Nanobody mutations against a bacterial Pleckstrin homology domain

A cysteine on a helix, pressed between two loops of the starting nanobody, was the most distinctive residue of this site. It belonged to the target, a bacterial Pleckstrin homology domain-containing protein from Peptoniphilaceae. All structures and binding effects described here came from a prediction model, with no laboratory measurement.

Target sequence: MDKYIASSIEEICNENKNIMTRFNAKNLFKHNGEFVLSDKYIEFKGYKTIKFDEIEDISLGNDDVVSSVNFATQNRMVFGKSARPIRLLLKNEEIIYFYVNWNILTGLSSNKKIYDILNDHIKN

Starting nanobody: QVQLVETGGGLVQPGGSLRLSCTASGFRGKIVIMTWYRQAPGKQRELVAVIIVNDGSTNYTDSVRGRFTISRDNTKNMVYLQMNSLKPEDTAVYYCNVNGLRSWGQGTQVTVSS

This is the structural model for those sequences.
């Protein structure tokens, strides 16, 4: 059973001054639960279901896009330099950031694997 | 597609001031965060200043803190960068960005030289 943490860009940009937020990814993201990857959609159970045809763009990692959000939130999204959140840009211009199977102690996740699967579906 | 137009660049002497403007159009989503970047010749684009639309909070890269001020006009999807006490190392093409999207304008050239 895969587990996710996720938030919209709007939710991430709300300020949280709790110092422990930097070290607890669950507190950085508003939503968590079971993650389902299907042949036509992803589901963040308890939050949102997103069909692949609703996705405009997908990115992975701490590139310029992620860095601007981290900078704006004063590093509230940062869990080490190896952290690689997935960003979804939806066709309605909604932006969602998420991790699958995030380990707060090691900073590892299933994100590279999930990204490769999603990117193949979206780009093809 | 969002379109970004930067204006207000120019040639100024050290210690001078400029005010940059950016208009975002063609954007259907909610603008949450607006950012200024700059890119000097032969260098990577670097983050300069950011403003969060919801609460007006700001942040700046250390080299411009206290000299530059980011602001916005809620009614017009515009963001500004007031640049005071300009230094030769501020010479760059300045770009604005909304929501961390990969869409970029042409930028506006700022040159600080005696």
């Amino acid at each position: 059973m895969d587990k996710y943490i996720a938030s919209s860009i709007e939710e991430i940009c709300n300020e949280n001054k709790n110092i422990m937020t930097r070290f607890n990814a669950k507190n950085l993201f508003k939503h968590n639960g079971e993650f389902v990857l299907s042949d036509k959609y992803i589901e963040f159970k308890g939050y949102k279901t997103i069909k692949f045809d609703e996705i405009e763009d997908i990115s992975l990692g701490n590139d310029d896009v992620v860095s601007s959000v981290n900078f704006a939130t004063q590093n509230r999204m940062v869990f080490g330099k190896s952290a690689r959140p997935i960003r979804l840009l939806l066709k309605n211009e909604e932006i969602i950031y998420f991790y699958v199977n995030w380990n707060i102690l090691t900073g590892l996740s299933s994100n590279k694997k999930i990204y490769d699967i999603l990117n193949d579906h979206i780009k093809n | 597609q969002v379109q970004l137009v930067e204006t207000g660049g120019g040639l100024v002497q050290p210690g001078g001031s400029l005010r940059l403007s950016c208009t975002a159009s063609g954007f259907r989503g909610k603008i949450v965060i607006m950012t200024w970047y700059r890119q000097a010749p032969g260098k990577q684009r670097e983050l300069v200043a950011v403003i969060i639309v919801n609460d007006g909070s700001t942040n700046y890269t250390d080299s411009v803190r206290g000299r530059f001020t980011i602001s916005r006009d809620n009614t017009k999807n515009m963001v500004y960068l007031q640049m005071n006490s300009l230094k030769p190392e501020d010479t760059a093409v300045y770009y604005c960005n909304v929501n961390g999207l990969r869409s970029w304008g042409q930028g506006t050239q700022v040159t600080v030289s005696s």

Numbering ran sequentially along each chain, without an antibody scheme. Initially, the binder's CDR1 met target I9, E10, C13 and E93, its CDR2 met C13, N14, F71 and A72, and its CDR3 reached I9, D57, D63, R87 and L89. Each candidate was compared with the baseline, the best design up to that point.

The first candidate carried N99V in CDR3, and the predicted effect was strongly negative. The asparagine had rested against target I9, but with valine the model could not place the binder reliably. Losing the polar amide or adding a branch near the backbone may have mattered.

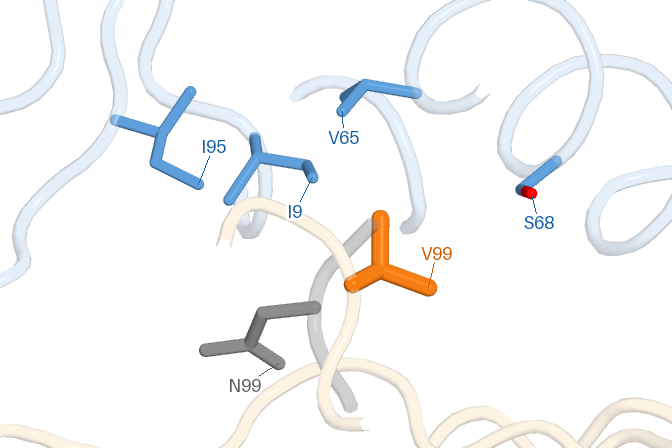
N99V is shown with the old side chain in gray, the new one in orange and target I9, V65, S68 and I95 in blue. The close-ups each come from a single predicted structure, whose polar contacts are dashed; a bond that most other predictions lack is treated as absent in the text.

R102Q, also in CDR3, was expected to hurt. Arginine had formed salt bridges with target D57 and D63, despite lying near positively charged R87. Glutamine only lay against D63 and hydrogen-bonded to the target's N62 backbone, and the binder shifted. This acidic patch apparently rewarded a positive charge.

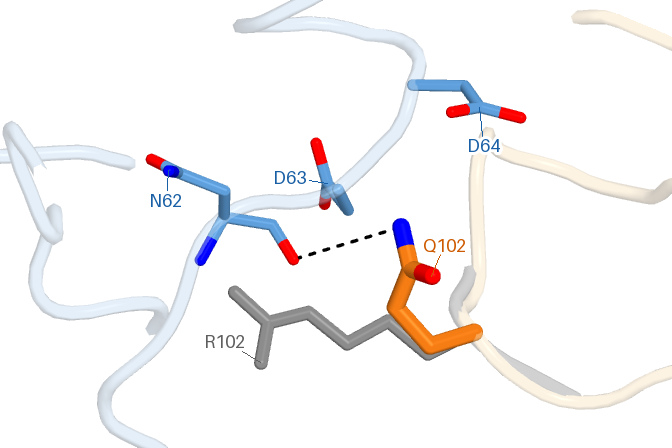
R102Q is shown near target N62, D63 and D64, with the old binder overlaid on the new pose.

The calculation disfavored F27W, N99K and R102N together. In a different pose, residue 27 in CDR1 moved from target E93 to I95, and the lysine met D64 and V65 in place of I9. Asparagine 102 made neither salt bridge, a plausible but unisolated cause.

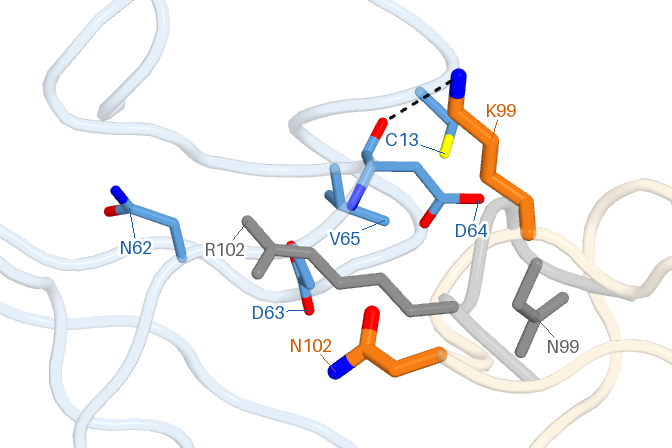
N99K and R102N appear near target N62, D63, D64 and V65, with the old binder overlaid on the new pose.

For F27M with V50E and N59M, the predicted effect was negative. Methionine 27 lost touch with the target. The two CDR2 positions left target F71, the glutamate pairing with R22 and methionine 59 lying along K17, N18 and I19. The shift also broke the salt bridge from binder K30 to target E10, which may have offset the new one.

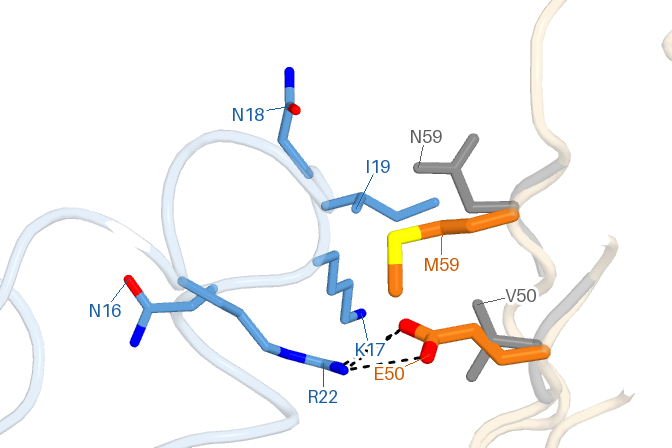
N59M and V50E appear near target K17, N18, I19 and R22, with the old binder overlaid on the new pose.

R102H was expected to hurt. Like glutamine, histidine contacted target N62 and D63 but gave up both salt bridges as the pose shifted. Being shorter and mostly neutral, it probably could not stand in for arginine.

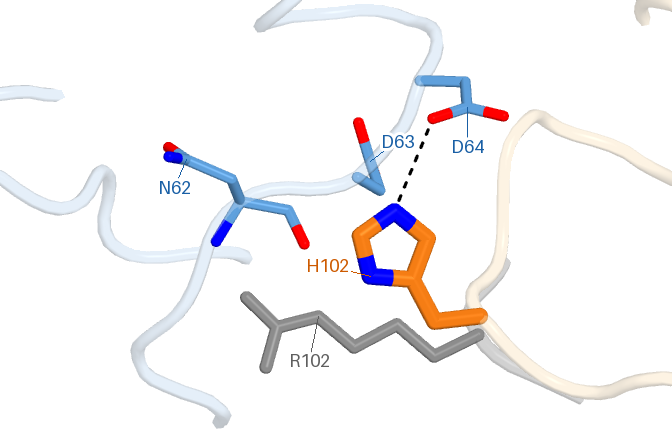
R102H is shown beside target N62, D63 and D64, with the old binder overlaid on the new pose.

Combining F27L, G29K and G100A left predicted binding about the same. Leucine only grazed target E93, while lysine kept glycine's backbone hydrogen bond to it and added contact with E93 and E94. In CDR3, alanine retained the bond to target R87 and reached V65, but binder L101 left target L89. Gains and losses may have cancelled.

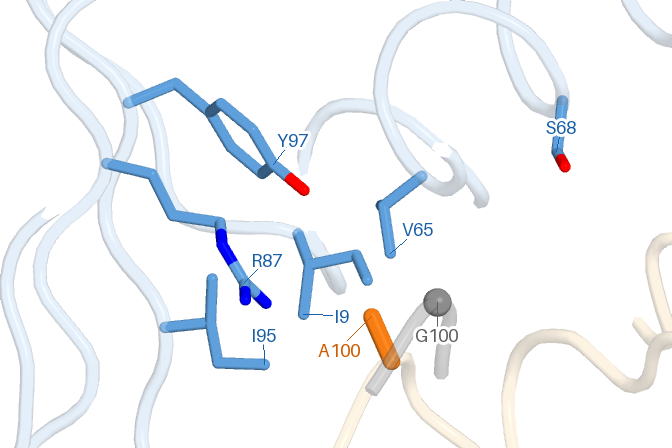
G100A is shown among target I9, V65, S68, R87, I95 and Y97.

F27M, D55E and L101H were jointly disfavored by the calculation. Methionine loosened the contact with target E93, and glutamate in CDR2 brushed C13 and N16, where aspartate had made no lasting contact. Histidine exchanged leucine's packing on target L89 for a glancing touch on R87. No firm interaction at these positions replaced the lost packing.

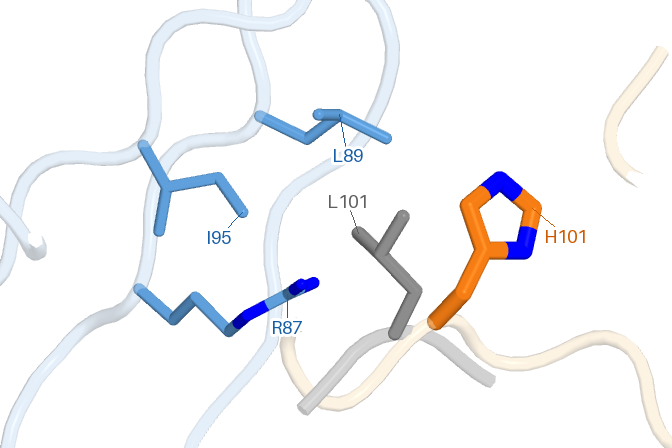
L101H is shown near target R87, L89 and I95.

With F27N, R28Y and G100Q, the predicted effect was positive. Residues 27 and 28 left target E93 and sat loosely near L89, while binder K30 took up a backbone hydrogen bond with E93. Glycine 100 had offered only a backbone bond to target R87; glutamine lay along D63, D64 and V65 and hydrogen-bonded to the D64 backbone. Filling this space plausibly helped, although the pose shifted and no mutation was isolated. All three entered the baseline.

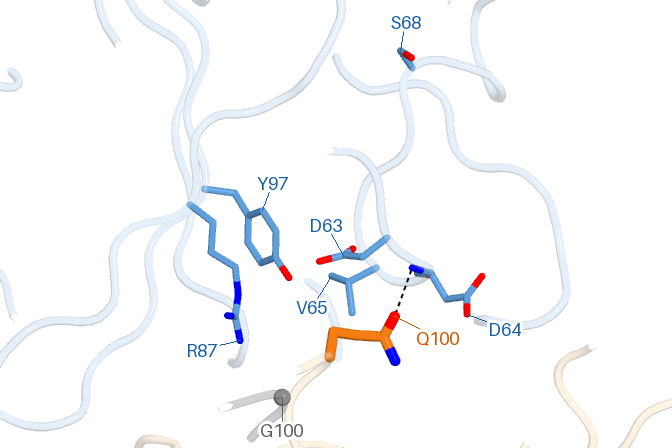
G100Q is shown with target D63, D64, V65, S68, R87 and Y97.

On that baseline, R102N was expected to hurt severely. Arginine had now been hydrogen-bonding to target S59 and forming a salt bridge with D63, whereas asparagine held no lasting contact. Both reach and charge seemed to matter.

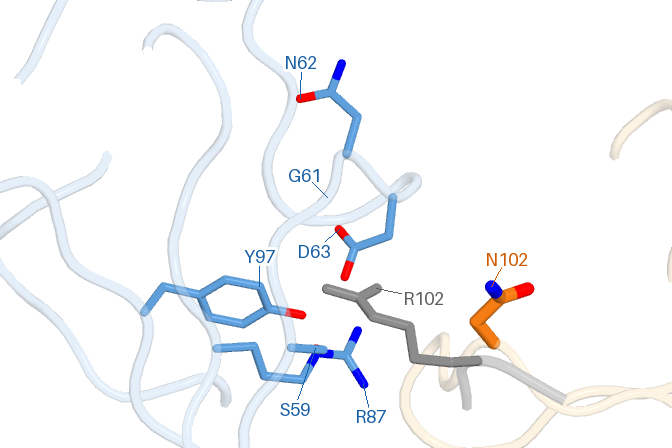
R102N is shown near target S59, G61, N62, D63, R87 and Y97.

I52L in CDR2 made little predicted difference. Isoleucine had leaned on target C13, and leucine touched both C13 and K17, suggesting that either hydrophobic shape fitted. The baseline kept isoleucine.

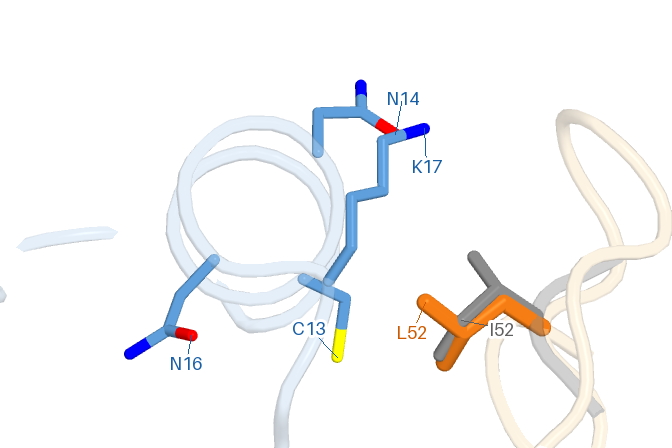
I52L is shown beside target C13, N14, N16 and K17.

The calculation favored V50Q. In the baseline pose, valine had simply rested on target M20. Glutamine kept that contact, added N18 and hydrogen-bonded to the backbone of K17 and I19. A longer, neutral amide apparently suited the exposed backbone of this target loop, and the mutation was carried forward.

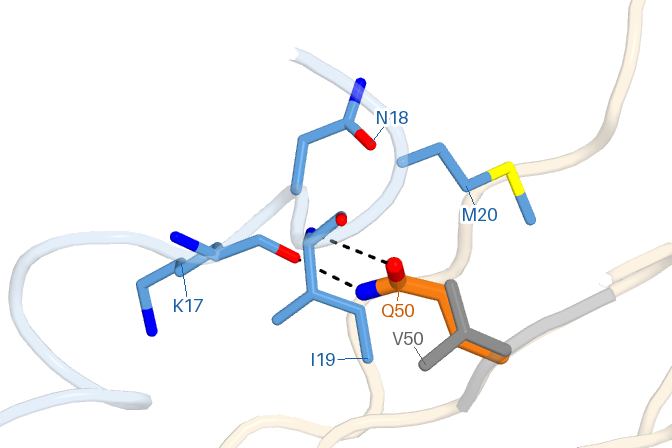
V50Q is shown against target K17, N18, I19 and M20.

I52D had a strongly negative predicted effect. Isoleucine had been lying against target K17, and with aspartate no dependable pose emerged. Despite the lysine's opposite charge, this position seemed to need a nonpolar surface.

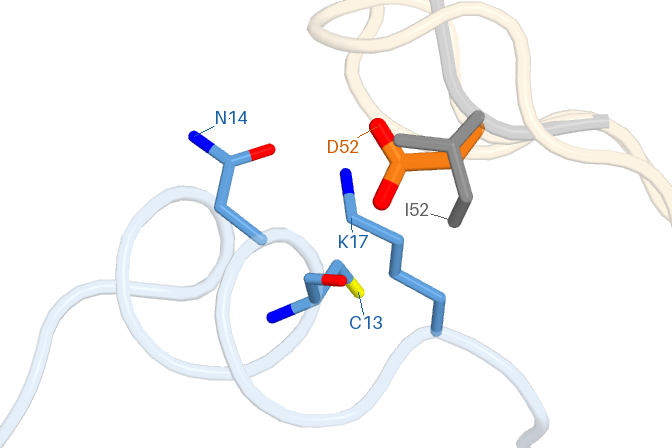
I52D is shown near target C13, N14 and K17, with the variant overlaid on the earlier design's pose.

G29F in CDR1 was expected to hurt greatly. Glycine had skimmed target L89 and E93, whereas phenylalanine pressed on E93 and bonded to it through the backbone. The binder shifted, losing hydrogen bonds from its N27 to target E56 and from its K30 to E93. The ring may have displaced the loop, though lysine had been tolerated here in an earlier combination.

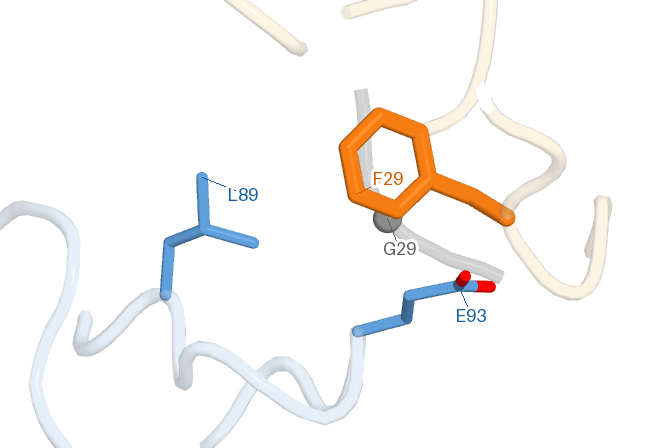
G29F is shown beside target L89 and E93.

Q50M, N99Y and Q100V together were heavily disfavored by the calculation. The original residues had hydrogen-bonded to target K17, I19, D64 and R87, and the replacements yielded no trustworthy pose. Removing three amides at once left the cause unresolved.

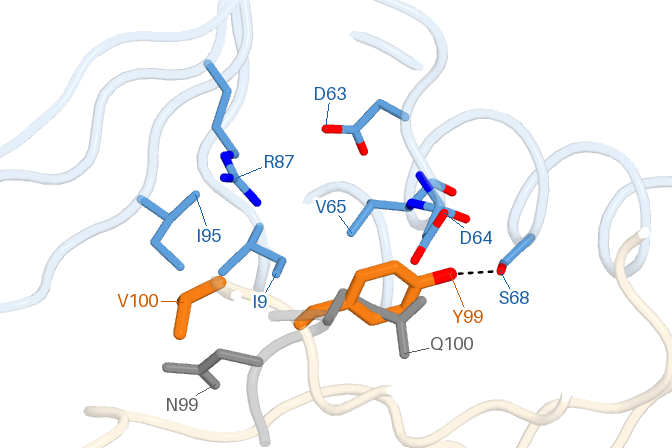
N99Y and Q100V are shown near target I9, D63, D64, V65, R87 and I95.

For I33Y, I52T and D55E, the predicted effect was sharply negative. Tyrosine in CDR1 kept isoleucine's contacts with target C13 and I19, added I9 and V65, and bonded to the N16 backbone. Threonine still met target K17, and glutamate preserved aspartate's salt bridge to it. These contacts did not explain the decline, though crowding at 33 or polarity at 52 could have contributed.

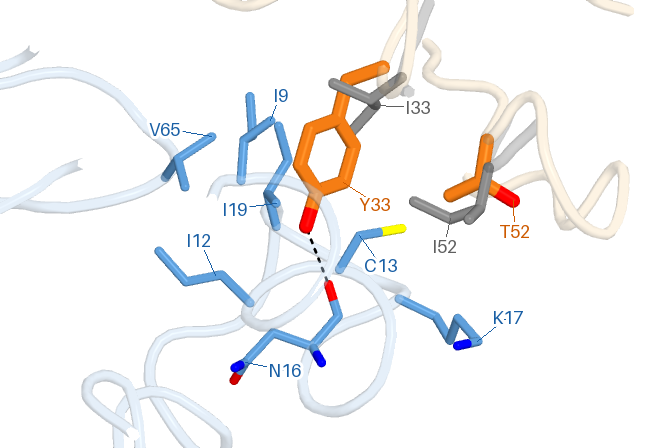
I33Y and I52T are shown among target I9, C13, N16, K17, I19 and V65.

N59D was expected to hurt badly. The binder's asparagine had hydrogen-bonded to target N18 and the K17 backbone. Aspartate lost both bonds, gaining one to the I19 backbone. Its inability to donate a side-chain hydrogen bond was a likely reason.

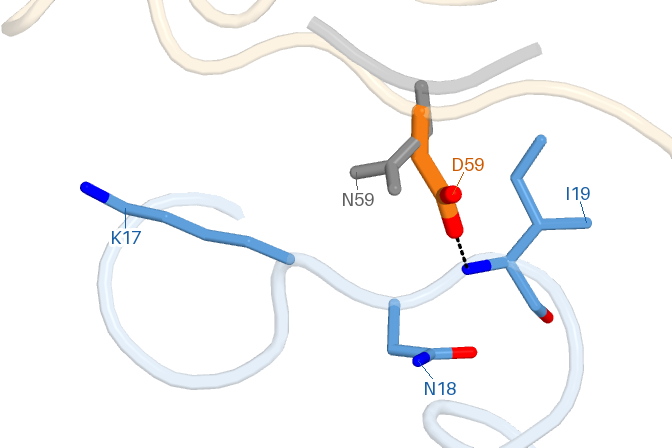
N59D is shown against target K17, N18 and I19.

L101V was favored by the calculation and joined the baseline. Both leucine and valine merely brushed target R87, so direct contact did not explain the gain. Binder R102 acquired a bond to the target's N62 backbone while Q100 lost its backbone bond to R87, suggesting a small adjustment of CDR3.

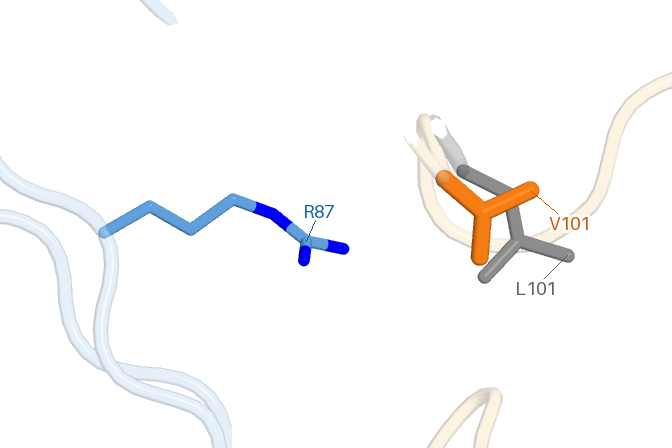
L101V is shown beside target R87.

The best design overall carried F27N, R28Y, V50Q, G100Q and L101V. Its predicted binding was far better than that of the start, and its interface was modelled with confidence.

Final nanobody: QVQLVETGGGLVQPGGSLRLSCTASGNYGKIVIMTWYRQAPGKQRELVAQIIVNDGSTNYTDSVRGRFTISRDNTKNMVYLQMNSLKPEDTAVYYCNVNQVRSWGQGTQVTVSS

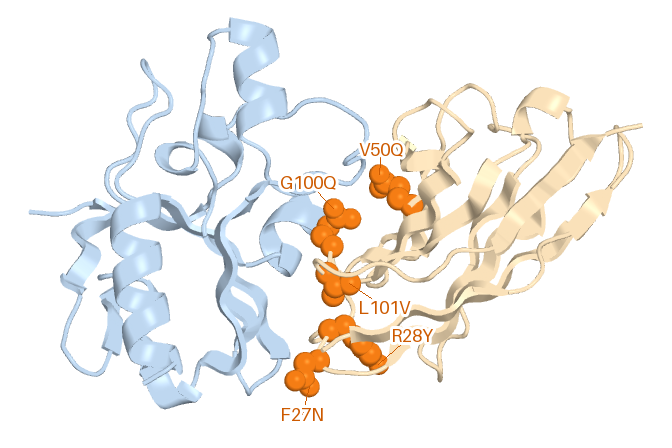
The final complex is shown with the target in pale blue, the binder in pale orange and the changed side chains as orange spheres.

The predictions favored a long, positive side chain at binder position 102, facing target D63, and neutral amides at 50 and 59 to hydrogen-bond with the target loop from K17 to I19. They also supported asparagine at 99 beside target I9 and, with less isolated evidence, glutamine at 100 along D63 to V65. Position 52 suited isoleucine or leucine against target C13 and K17, and valine was preferred to leucine at 101. Binder V32 and I33 covered target C13, while K30 paired with E10 and D55 with K17, though none was tested alone. The calculations argued against neutral replacements at 102, aspartate at 52 or 59, valine at 99 and phenylalanine at 29.